Engineer: Our nanobody covers a surface of helices and an adjoining loop on an Hpt domain-containing protein from Bauldia.

The target is: MSLHDAPPATSRRRLDAHRRPPIDMEHLKRQTFGDAELERRVLALFSREALRLVEKLKTTEAIDQRREVAHAIVGSARNVGAFPMADLAAQIEQSHAPVAGRLKALEQSVARTRDFISQYLGEG

The starting binder, our first template, is: QVQLQESGGGLVQAGGSLRLTCALSERLFSDYAVGWFRQPPGKEREFVASLLVEDDGTHYTDSVKGRFTISRDNAENTLYLQMNSLKTEDTAVYYCAAAHLLNWPGSESSAYWGQGTQVTVSS

What does that surface offer?

Analyst: A greasy helical patch, including target L38, V42, L45 and F46, bordered by charged E37, R41 and E49, with F33 and D35 on the loop. Numbering is sequential along each chain, without an antibody scheme. All structures and binding changes here are computed, with no measurement to confirm them.

Engineer: Is the binder mutation H59F, in CDR2, a downgrade from the template?

Analyst: No, essentially a lateral move in the predictions. Phenylalanine rests against target D35, E37 and L38 just as histidine does, so either ring seems to serve. The template stays.

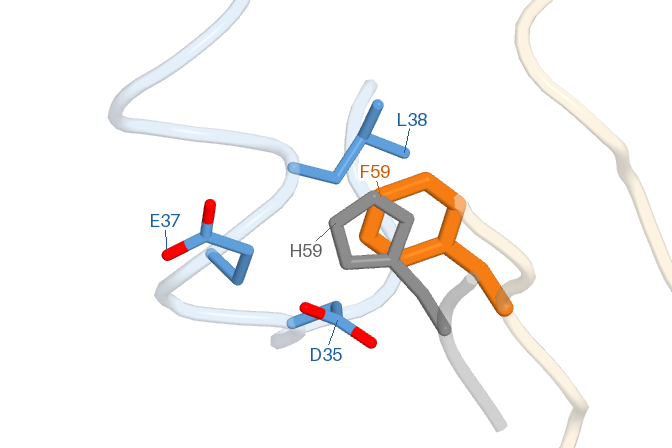
H59F beside target D35, E37 and L38, with the old side chain gray, the new one orange and target residues blue. Dashes in these pictures mark polar contacts in a single prediction; the description keeps to bonds found in a majority of the models.

Engineer: What does P105F in CDR3 do to affinity?

Analyst: Predicted affinity is about unchanged. Proline only grazes target Q31 and F33. Phenylalanine presses against both and reaches L38, but the binder shifts, with no net benefit. Proline stays.

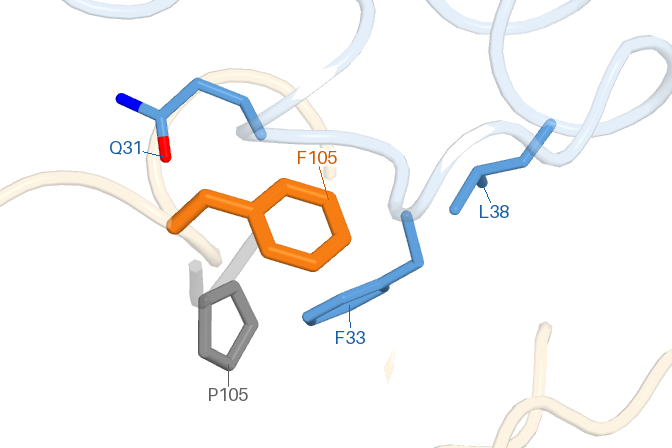
P105F with target Q31, F33 and L38.

Engineer: Where does H59M stand relative to the template?

Analyst: Behind it, as modelled. No reliable docking emerges, which suggests a flexible chain cannot replace a flat ring against target D35, E37 and L38.

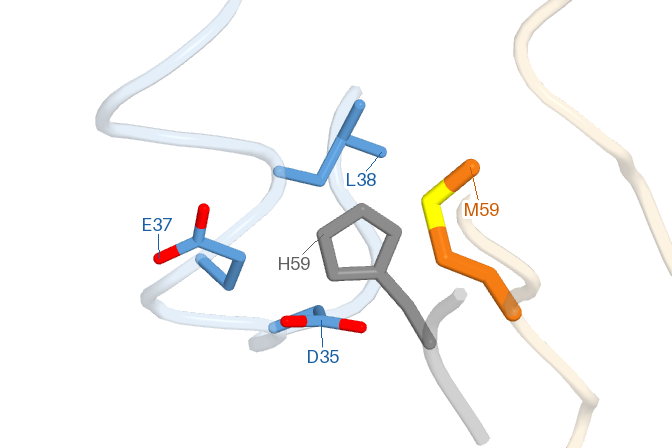
H59M with target D35, E37 and L38.

Engineer: Is W104I, in CDR3, going to bind worse?

Analyst: Yes, it is predicted to. Tryptophan only brushes target Q31, F33 and N79, yet isoleucine leaves the binder's placement uncertain. The large ring may support the loop's shape.

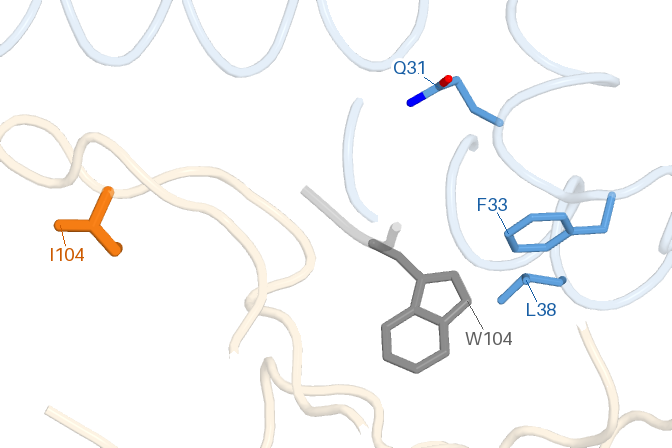
W104I laid onto the earlier pose, near target Q31, F33 and L38.

Engineer: Is L101T, also in CDR3, a downgrade?

Analyst: Yes, a predicted downgrade. Leucine lies against target V42 and L45, while the threonine design has no dependable pose. A shorter, more polar side chain probably covers that patch poorly.

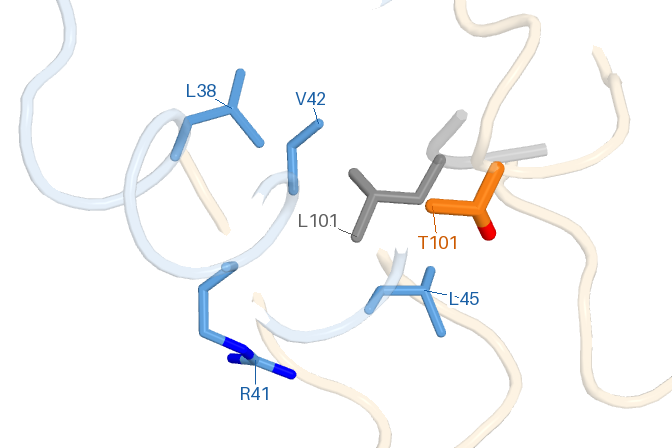
L101T with target L38, R41, V42 and L45.

Engineer: What does neighboring L102K do to affinity?

Analyst: It lowers predicted affinity sharply. Leucine nestles among target L45, F46, E49 and S76, its backbone hydrogen-bonding to N79. Lysine yields no convincing complex, plausibly because burying a charge is costly even near E49.

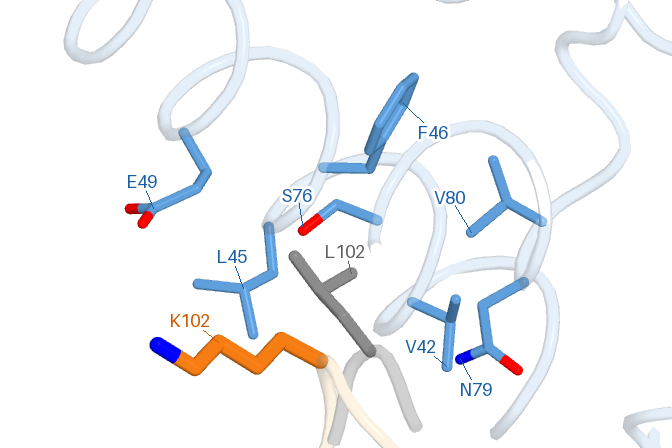
L102K with target L45, F46, E49, S76 and N79.

Engineer: Where does S109D, in CDR3, stand?

Analyst: Far ahead in the predictions, and it becomes the template. Neither serine nor aspartate touches the target steadily here. Binder H59 gains a hydrogen bond to the backbone of target F33 and leaves L38, but these contacts don't readily explain so large a gain.

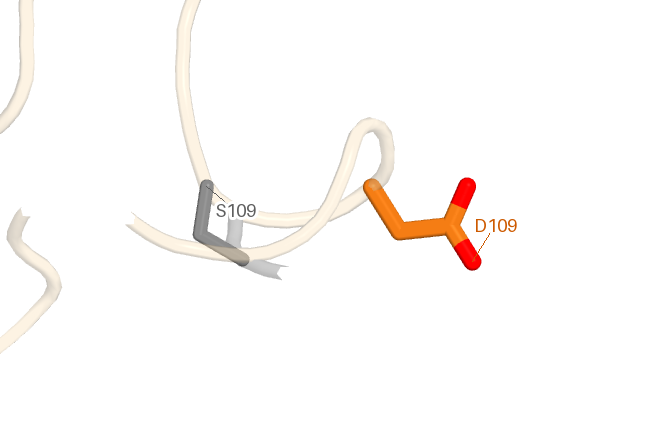
S109D with the old binder laid onto the new pose, and no target residue close enough to draw.

Engineer: Will D55N+D56G, in CDR2, bind worse?

Analyst: No, it is expected to bind better, and the template now takes both. Position 55 trades a salt bridge with target R41 for a hydrogen bond to E37, while 56 has no steady contact either way. Shedding negative charge near target D35 and E37 may help, though neither mutation can be credited alone.

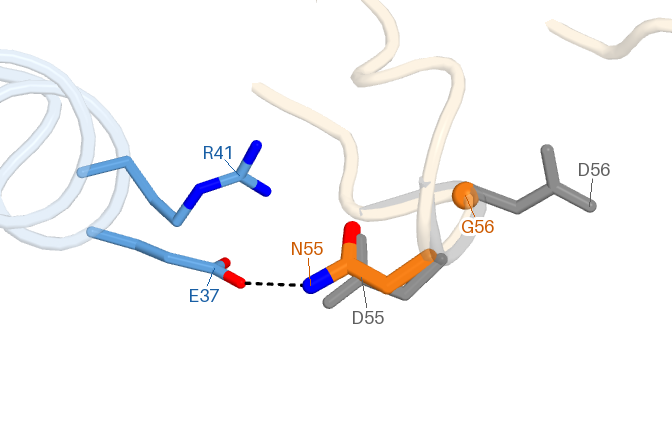
D55N+D56G with target E37 and R41.

Engineer: Is P105F a downgrade from this template?

Analyst: Yes, a large one as computed. Proline now sits against target Q31 and F33, whereas phenylalanine meets Q31 and T32. Binder S30 gains a backbone hydrogen bond to target R41, but binder F37 and W104 lose target F33, and binder L52 loses E37. Bulk tolerated earlier seems to disrupt this arrangement.

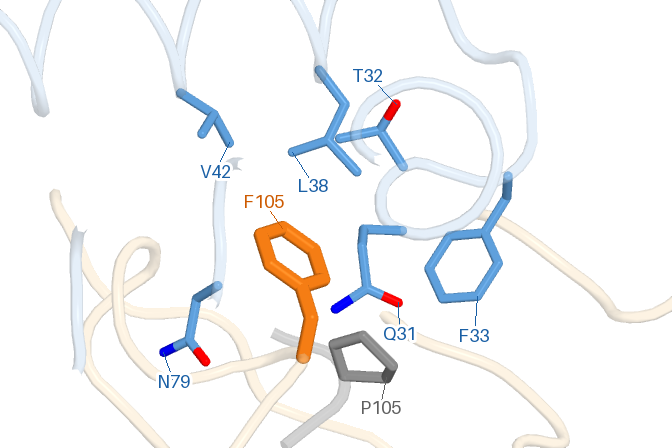
P105F with target Q31, T32 and F33.

Engineer: What does S50Y+N55V, in CDR2, do to affinity?

Analyst: It lowers it in the model. Serine scarcely reaches target D35, while tyrosine hydrogen-bonds to it and contacts F33 and L38. Valine gives up the bond to target E37 and leans on R41. Either mutation could be responsible.

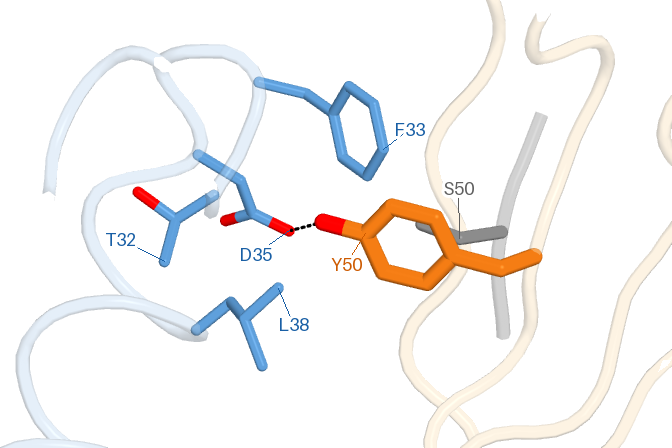
S50Y with target F33, D35 and L38.

Engineer: Where does L101Q+W104Y stand?

Analyst: Far behind, by prediction, with no trustworthy pose. In the template, L101 contacts target R41 and L45, while W104 rests on target F33 and bonds to N79 through its backbone. Both hydrophobic supports change, so their effects can't be separated.

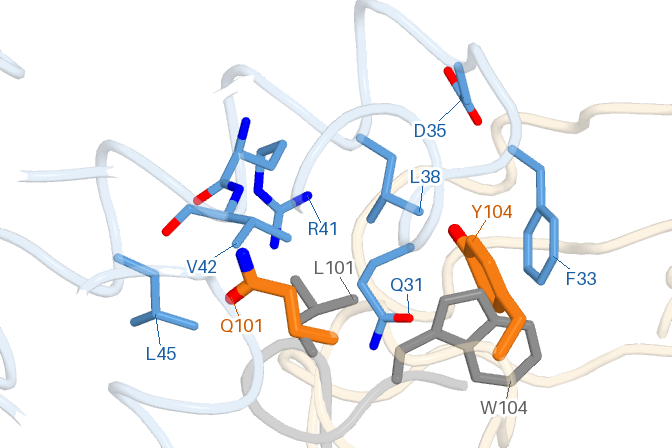
L101Q+W104Y laid onto the earlier pose, near target F33, R41 and L45.

Engineer: Will L102E bind worse?

Analyst: Yes, far worse is the prediction. Leucine's fit against target L45, F46, E49 and S76 gives way to an unresolved placement. With both charges faring badly, this site appears to want a nonpolar residue.

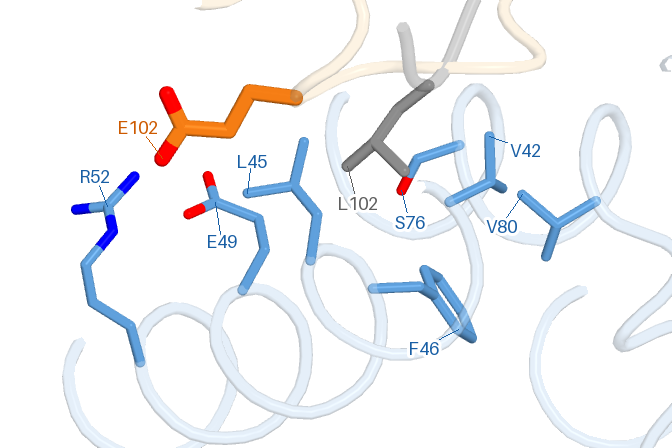
L102E laid onto the earlier pose, near target L45, F46, E49 and S76.

Engineer: Is H59K a downgrade?

Analyst: Yes, a steep predicted one. Histidine contacts target F33 and D35 and hydrogen-bonds to the F33 backbone. Lysine keeps only D35, and binder W104 loses target F33 too. Again, a ring seems to matter.

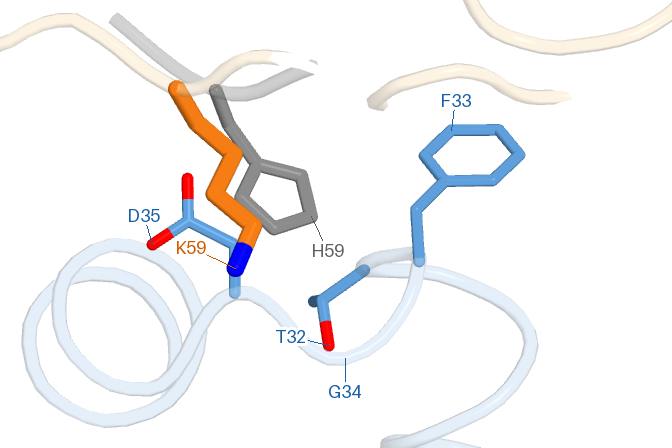
H59K with target F33 and D35.

Engineer: What does P105I do to affinity?

Analyst: Computed affinity falls greatly. Isoleucine keeps target Q31, adds a backbone hydrogen bond to it, and reaches V42, N79 and V80, but leaves F33. The binder shifts, and its F37, H59 and W104 lose contacts with target F33, which probably outweighs the additions.

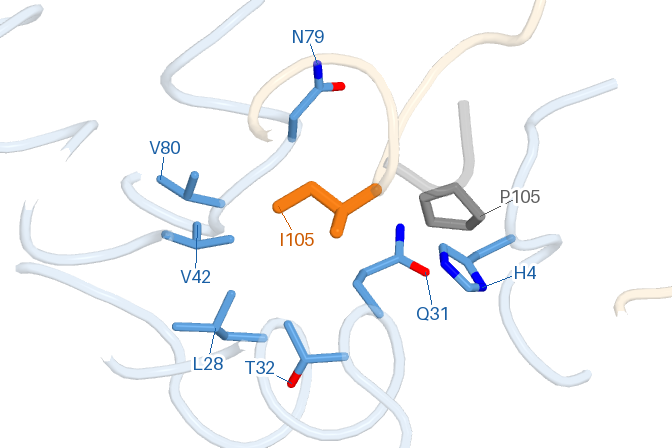
P105I with target Q31, V42, N79 and V80.

Engineer: Where does S50Y+G57S, in CDR2, stand?

Analyst: Behind the template in the predictions. Tyrosine again contacts target F33, D35 and L38 and hydrogen-bonds to D35, while serine, like glycine, only skims E37. S50Y is common to two weaker designs, making it suspect, but it never appears alone.

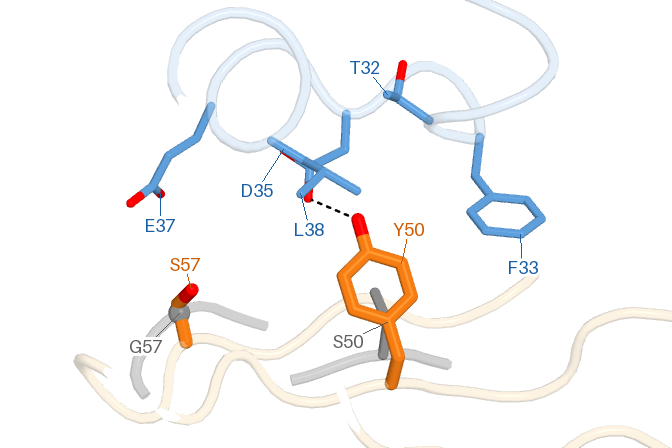
S50Y+G57S with target F33, D35, E37 and L38.

Engineer: Will W104Y alone bind worse?

Analyst: Yes, much worse as modelled. Tyrosine keeps target F33 and adds L38, but the backbone bond to N79 goes, with binder N103 bonding there instead. Tryptophan's larger ring may position the loop in a way neither tyrosine nor isoleucine can.

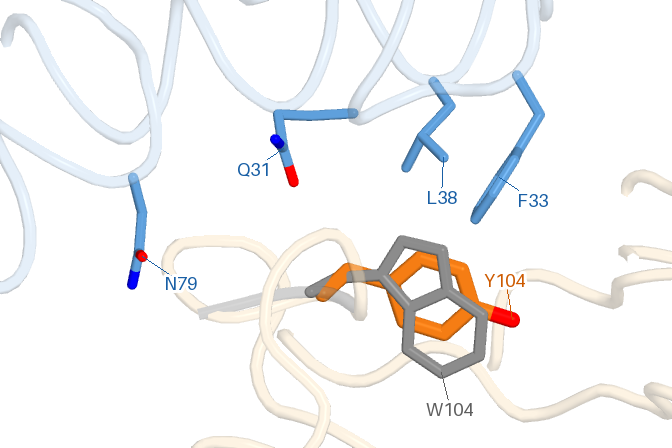
W104Y with target F33, L38 and N79.

Engineer: Is S30W+H100D, spanning CDR1 and CDR3, a downgrade?

Analyst: Yes, a predicted downgrade. Position 30 has no steady contact before or after, while aspartate loses histidine's contact with target L45. That loss may be the cost, though the pair leaves it open.

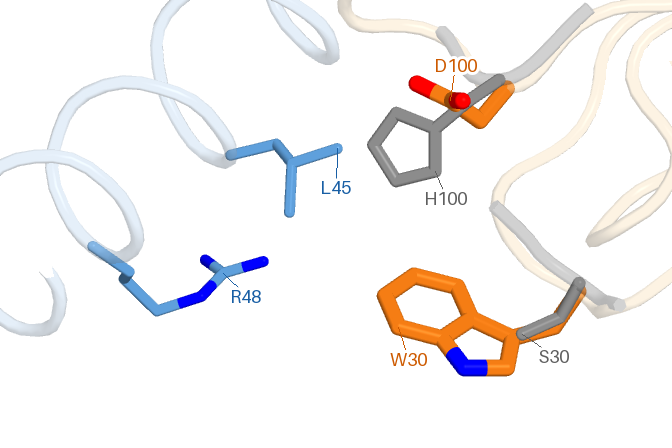
S30W+H100D with target L45 and R48.

Engineer: What does G57R, in CDR2, do to affinity?

Analyst: It raises predicted affinity and joins the template. Glycine hardly reaches target E37, whereas arginine forms salt bridges with D35 and E37, a charge match that likely explains the gain. Binder H59 gains a hydrogen bond to target D35, binder S30 a backbone bond to target R41, and binder L52 moves from target E37 to L38. Binder F37 loses target F33, and binder N55 its bond to target E37.

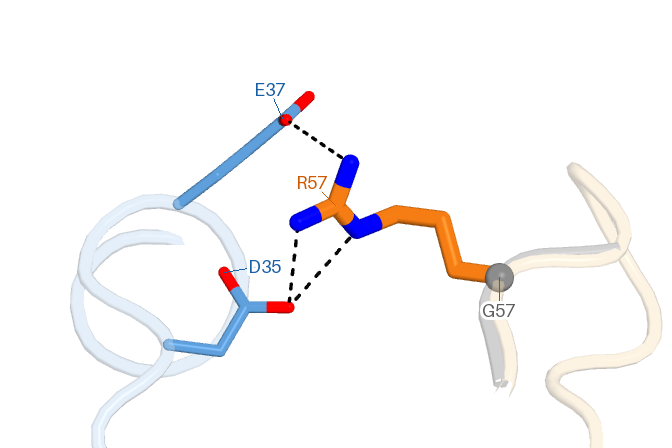
G57R with target D35 and E37, the old binder laid onto the new pose.

Engineer: Which design is best overall?

Analyst: The one carrying D55N+D56G+G57R+S109D, with a confidently modelled interface and far better predicted binding than the start.

Its sequence is: QVQLQESGGGLVQAGGSLRLTCALSERLFSDYAVGWFRQPPGKEREFVASLLVENGRTHYTDSVKGRFTISRDNAENTLYLQMNSLKTEDTAVYYCAAAHLLNWPGSEDSAYWGQGTQVTVSS

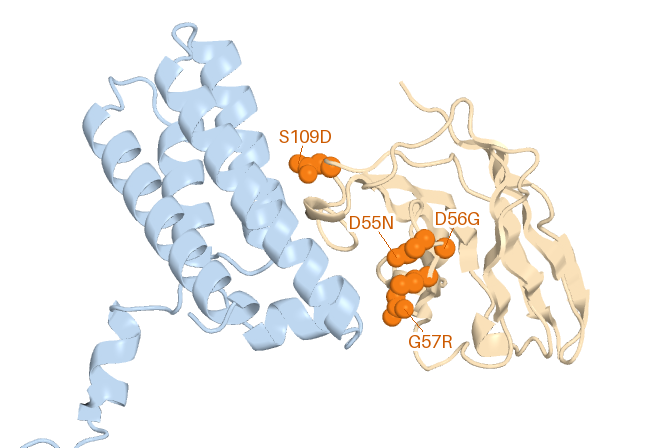
The final complex, with the target pale blue, the binder pale orange and side chains that differ from the start as orange spheres.

Engineer: So what does this target want from a binder?

Analyst: The predictions favor a hydrophobic center: binder L101 against target L38, R41 and L45, and binder L102 against target L45, F46 and E49. Target F33 is best surrounded by binder F47, a ring at 59, tryptophan at 104 and proline at 105. The binder backbone at 102, 104 and 106 hydrogen-bonds to target N79.

Around that center, they favor matched charges: binder R57 with target D35 and E37, and binder E54 with target R41. They also favor binder N55 and G56 as a pair, and aspartate at 109, which hydrogen-bonds to target H71 in the final model.

They argue against charge at binder 102, polar residues at 101, flexible chains at 59, smaller residues at 104 and probably tyrosine at 50. Above all, they disfavor new contacts that come at the expense of the grip on target F33.